The target was a DUF721 domain-containing protein from Planctomycetaceae, possibly just one domain of it.

Target sequence: MDDLSAGRPLRVSSVMRQLVRTRGIAEESAQAHLDQMWKKTAGERVAKVSWVRKLREGVLEIAVRNGGILEELTCYLKHDLLTELQQNYPDQKISSLKFVRVNQG

Starting binder: SSEMDEVIKAISKLIGGKASDELIREFIELLLDEYLYFKEKFGSHYAEEIIKFRGRNLVKAFLKEIGVKDVTDELVNEIVELIVELFKKLNQ

All structures and binding outcomes here were predicted by a model, not measured in an assay.

## Step 1: L58K/I66V

Binder L58 lay against target V15, Q18 and L19, while I66 had no steady contact. Following L58K/I66V, the binder was predicted to bind far more weakly than the start. The model could not place it reliably. Putting a charge on a largely hydrophobic patch was a plausible cause, though I66V may have contributed.

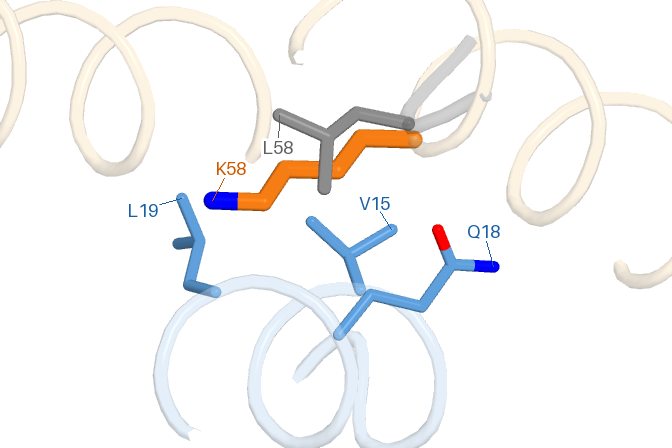
L58K laid onto the earlier pose by target V15, Q18 and L19, with the old side chain gray, the new one orange and target residues blue. Dashes in these pictures mark polar contacts in a single prediction; the description keeps to bonds found in a majority of the models.

## Step 2: K39R/I66L

Binder K39 grazed target L55, and I66 made no lasting contact. Compared with the best design so far, still the start, the predicted outcome was a wash. Both conservative replacements stayed peripheral, although binder E65 lost some contacts with target V12, S13 and S14.

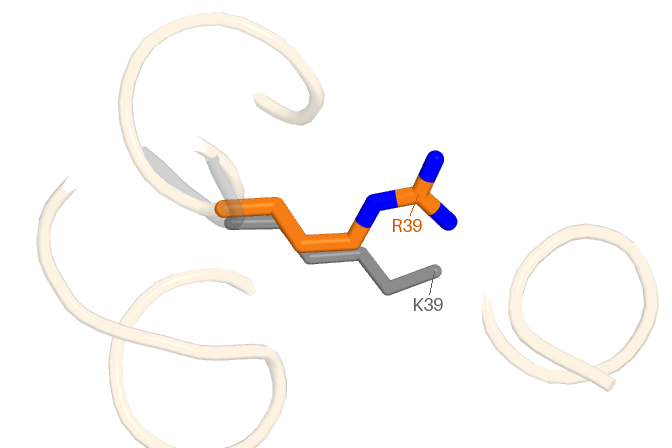
K39R, with no target residue close enough to draw.

## Step 3: G67M

Binder G67 sat in a loop without steady target contact. The swap impaired predicted binding. M67 also stayed off the target, and small gains and losses elsewhere did not explain the result. The loop may have needed glycine's backbone freedom.

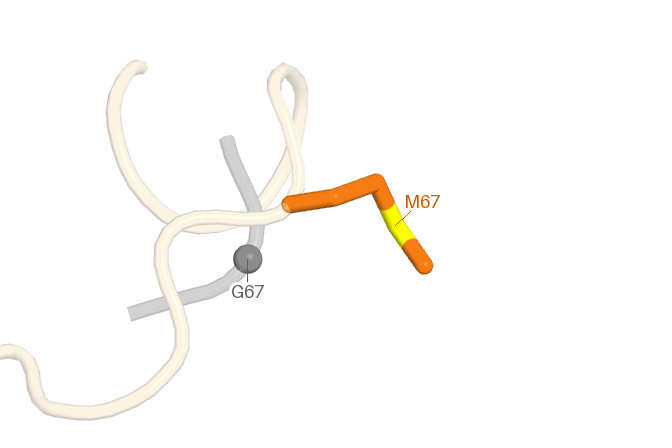
G67M, with no target residue within drawing range.

## Step 4: F42M/Y46H

Binder F42 rested on target E27, A30, Q31 and L34. Y46 touched target H33 and L34 and hydrogen-bonded to Q92. Against the best design so far, the pair likely lost by a wide margin. No reliable pose emerged, perhaps because replacing both large rings weakened a shared hydrophobic contact.

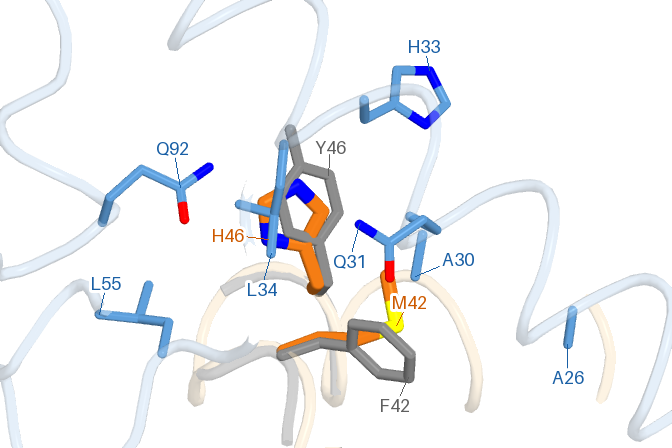
F42M/Y46H laid onto the earlier pose, near target A30, Q31, H33, L34 and Q92.

## Step 5: L23F/E26L

Binder L23 touched target V12, and E26 brushed target R11. After these swaps, the binder was expected to bind about as strongly as before. F23 met target P9 and R11, while L26 took over V12. This target loop seemed to accept different packing arrangements.

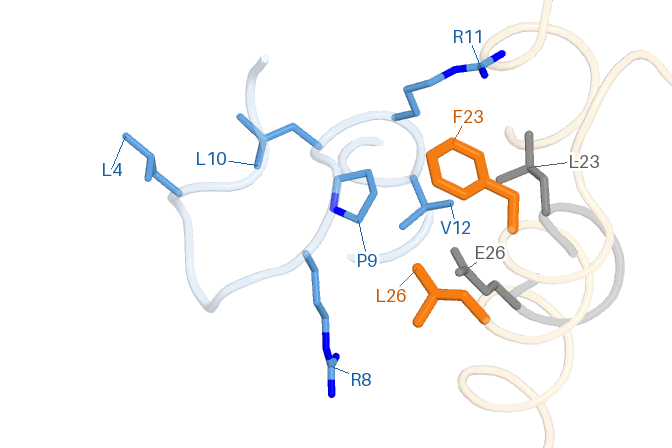
L23F/E26L beside target P9, L10, R11 and V12.

## Step 6: H45Y

Binder H45 leaned on target D91 and Q92. The predicted outcome, relative to the best design so far, was a gain, and H45Y was carried forward. Y45 kept the same partners, so its larger ring may simply have covered them better.

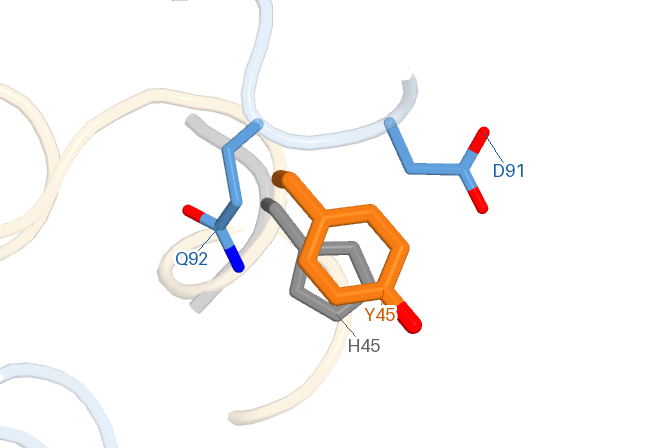
H45Y beside target D91 and Q92.

## Step 7: L30K/E34S

Binder L30 contacted target V12 and M16. E34 touched target L19 and formed a salt bridge with R23. The change severely impaired predicted binding. The pose became uncertain. A charge among hydrophobic residues and the loss of the salt bridge could each have been responsible.

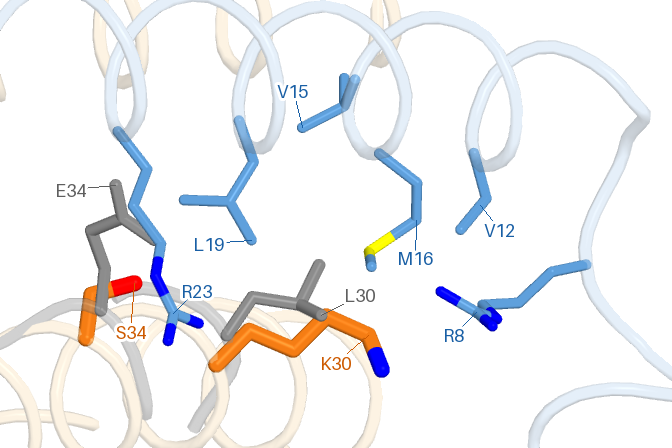
L30K/E34S with target V12, M16, L19 and R23.

## Step 8: Y45M/N57H

Binder Y45 lay on target D91 and Q92, and N57 skimmed target Q18. Against the best design so far, this variant was a likely loser by a large margin. Both new residues kept those partners, though binder L30 lost target V12. The contacts explained little; flexible methionine may have been a poor substitute for a flat ring, but N57H was not tested alone.

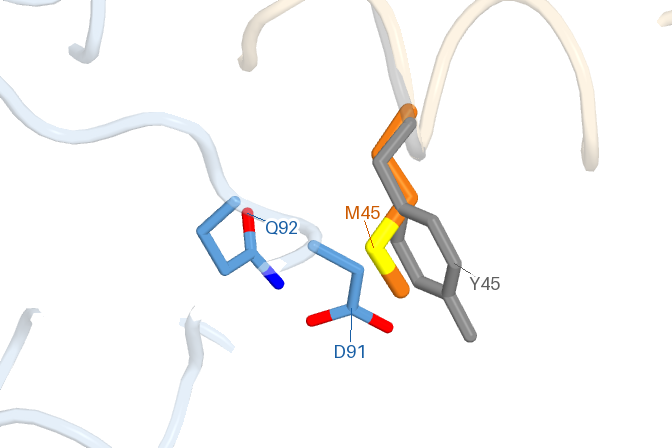
Y45M beside target D91 and Q92.

## Step 9: F42N

Binder F42 spanned target E27, A30, Q31 and L34. Following F42N, the binder was predicted to bind much more weakly. No dependable pose remained. This single swap marked F42 as an anchor, probably because a small polar amide could not replace its broad nonpolar face.

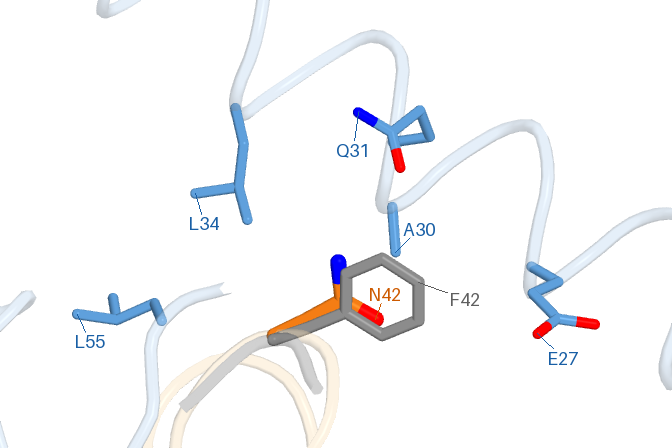
F42N laid onto the earlier pose among target E27, A30, Q31, L34 and L55.

## Step 10: E40K/Y45L

Binder E40 formed a salt bridge with target R56, while Y45 covered target D91 and Q92. Relative to the best design so far, the computed outcome was a heavy loss. The model found no trustworthy placement. Lysine would be expected to repel R56, and leucine removed the ring at 45, so either could have mattered.

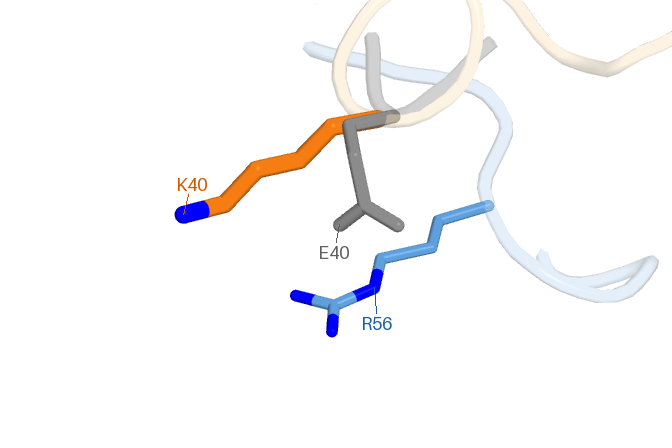
E40K beside target R56.

## Step 11: Y46L/E65D

Binder Y46 by now touched only target H33. E65 lay on target V12 and hydrogen-bonded to S13 and S14, including their backbones. The change greatly enhanced predicted binding, and both swaps were kept. L46 reached target A30, H33 and L34, while D65 touched target R11 and retained a hydrogen bond to S14. Leucine may have fitted the helix surface better than bulky tyrosine, though neither swap was isolated.

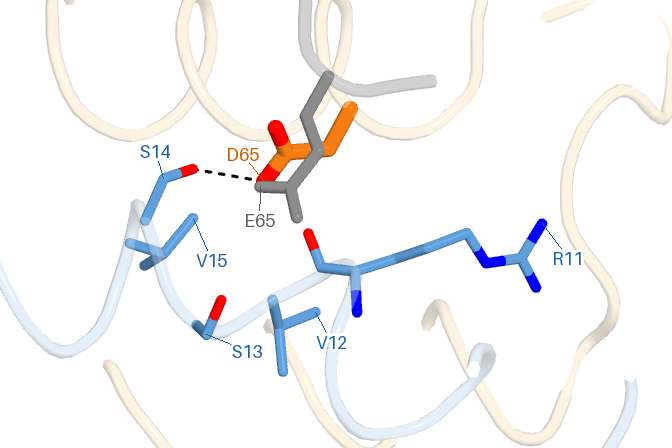
E65D beside target R11, V12, S13, S14 and V15.

## Step 12: E34Q/F38S

Binder E34 paired with target R23 and touched L19. F38 covered target R23, A26 and E27. Against the best design so far, the pair likely lost on binding. Q34 kept L19 but gave up the salt bridge, and S38 made no steady contact. New packing by binder I50 and F53 apparently did not compensate.

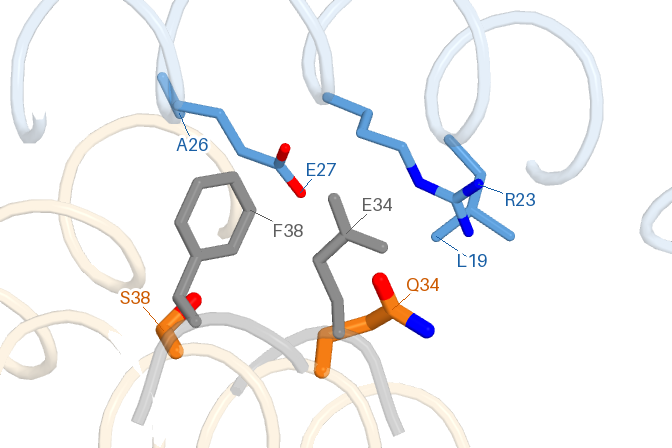
E34Q/F38S with target L19, R23, A26 and E27.

## Step 13: I50A/R54M

Binder I50 grazed target A26 and A30. R54 touched target A26 and hydrogen-bonded to T22 and the L19 backbone. With these swaps, the binder was predicted to bind more strongly, and both were carried forward. A50 only brushed A26, while M54 lay across target T22, R23 and A26. Binder F53 gained target T22 and I25, and binder L30 gained L19, though binder F62 lost V12. The pair may have allowed closer helix packing while removing a positive charge near target R23.

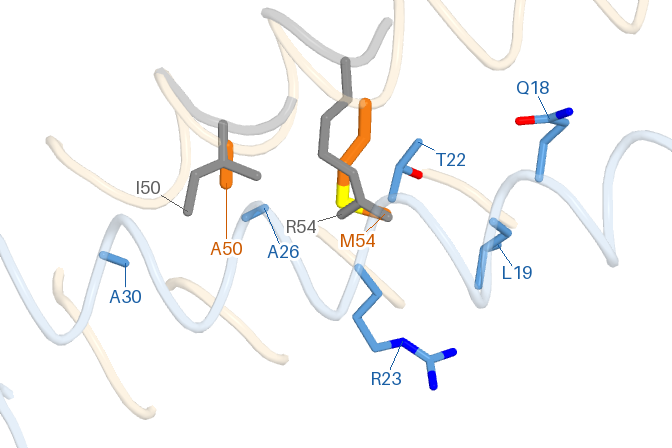
I50A/R54M with target L19, T22, R23, A26 and A30.

## Step 14: S44D/D65S

Binder S44 just reached target K93, and D65 hydrogen-bonded to target S14. The predicted outcome against the best design so far was a wash. D44 formed no steady contact, S65 merely grazed target V15, and binder F27 and F62 came off V15. The S14 hydrogen bond appeared dispensable.

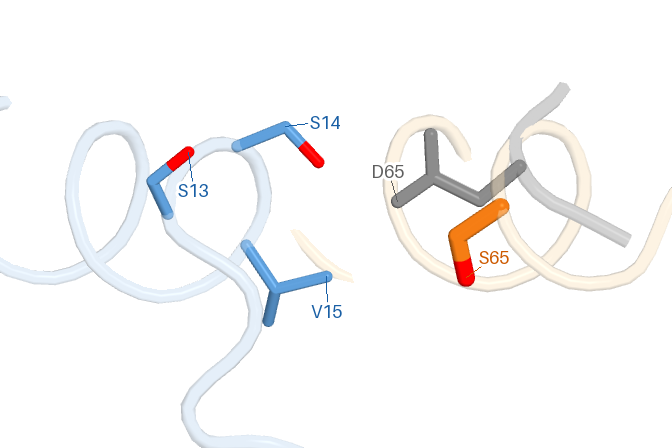
D65S beside target S13, S14 and V15.

## Step 15: E26P

Binder E26 by now rested on target L10 and hydrogen-bonded to its backbone. The swap had no net effect on predicted binding. P26 had no steady contact, binder F62 lost target V15, and binder N57 gained a hydrogen bond to target R21. The L10 contact seemed to matter little, although proline often strains a helix.

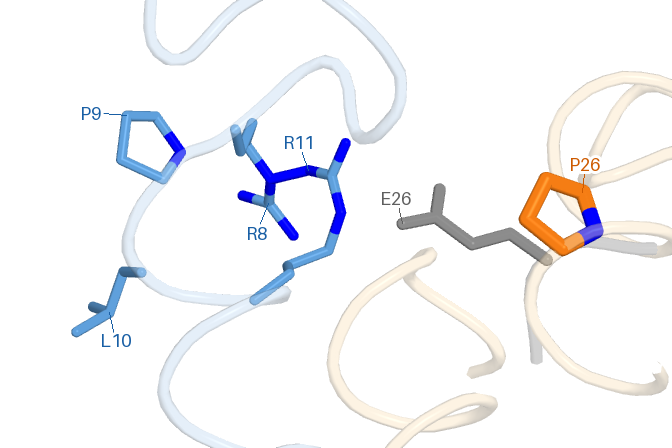
E26P beside target R8, P9, L10 and R11.

## Step 16: L46Q/D65E

Binder L46 contacted target A30, H33 and L34, and D65 hydrogen-bonded to target S14. Against the best design so far, the pair likely tied. Q46 kept A30 and L34 and added a hydrogen bond to target Q92, while E65 still bonded to S14. This hinted that step 11 owed more to replacing tyrosine than to shortening the acid.

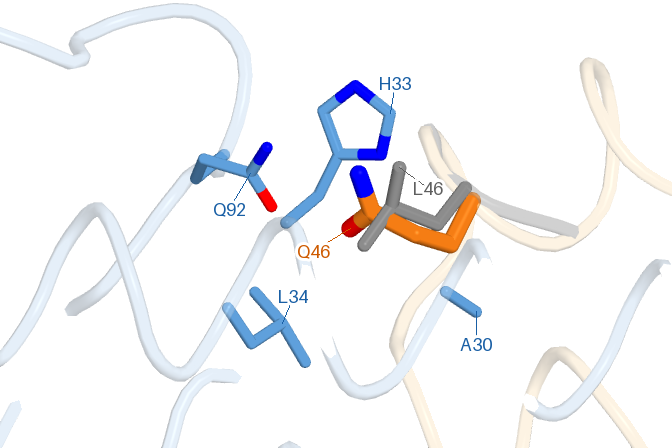
L46Q among target A30, H33, L34 and Q92.

## What the predictions favored

The best design came from step 13 and carried H45Y/Y46L/I50A/R54M/E65D. It had a confidently modelled interface and far better predicted binding than the start.

Final binder: SSEMDEVIKAISKLIGGKASDELIREFIELLLDEYLYFKEKFGSYLAEEAIKFMGRNLVKAFLKDIGVKDVTDELVNEIVELIVELFKKLNQ

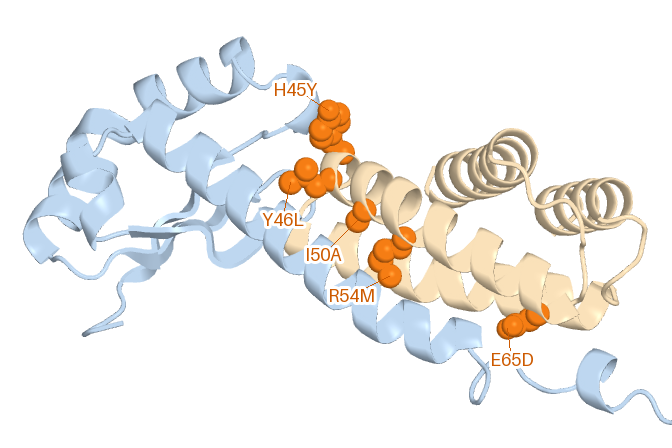
The final complex, with the target pale blue, the binder pale orange and side chains that differ from the start as orange spheres.

The predictions favored nonpolar cover along the target's helical surface: binder L30 and L58 around target V15, M16 and L19, binder F38 and M54 (with A50 nearby) around target R23 and A26, and above all binder F42 on target A30 and L34. Tyrosine did best at binder 45, against target D91 and Q92, while a medium-sized leucine or glutamine suited 46. Acids at binder 34 and 40 complemented target R23 and R56, and the backbone of binder 41 and 43 hydrogen-bonded to target L55. Binder 23, 26 and 65, facing target residues 9 to 14, tolerated variation.

The predictions argued against asparagine at binder 42 and methionine in place of G67. On the weaker evidence of paired swaps, they also disfavored lysine at 30, 40 or 58, losing the acid at 34, and losing the rings at 38 or 45.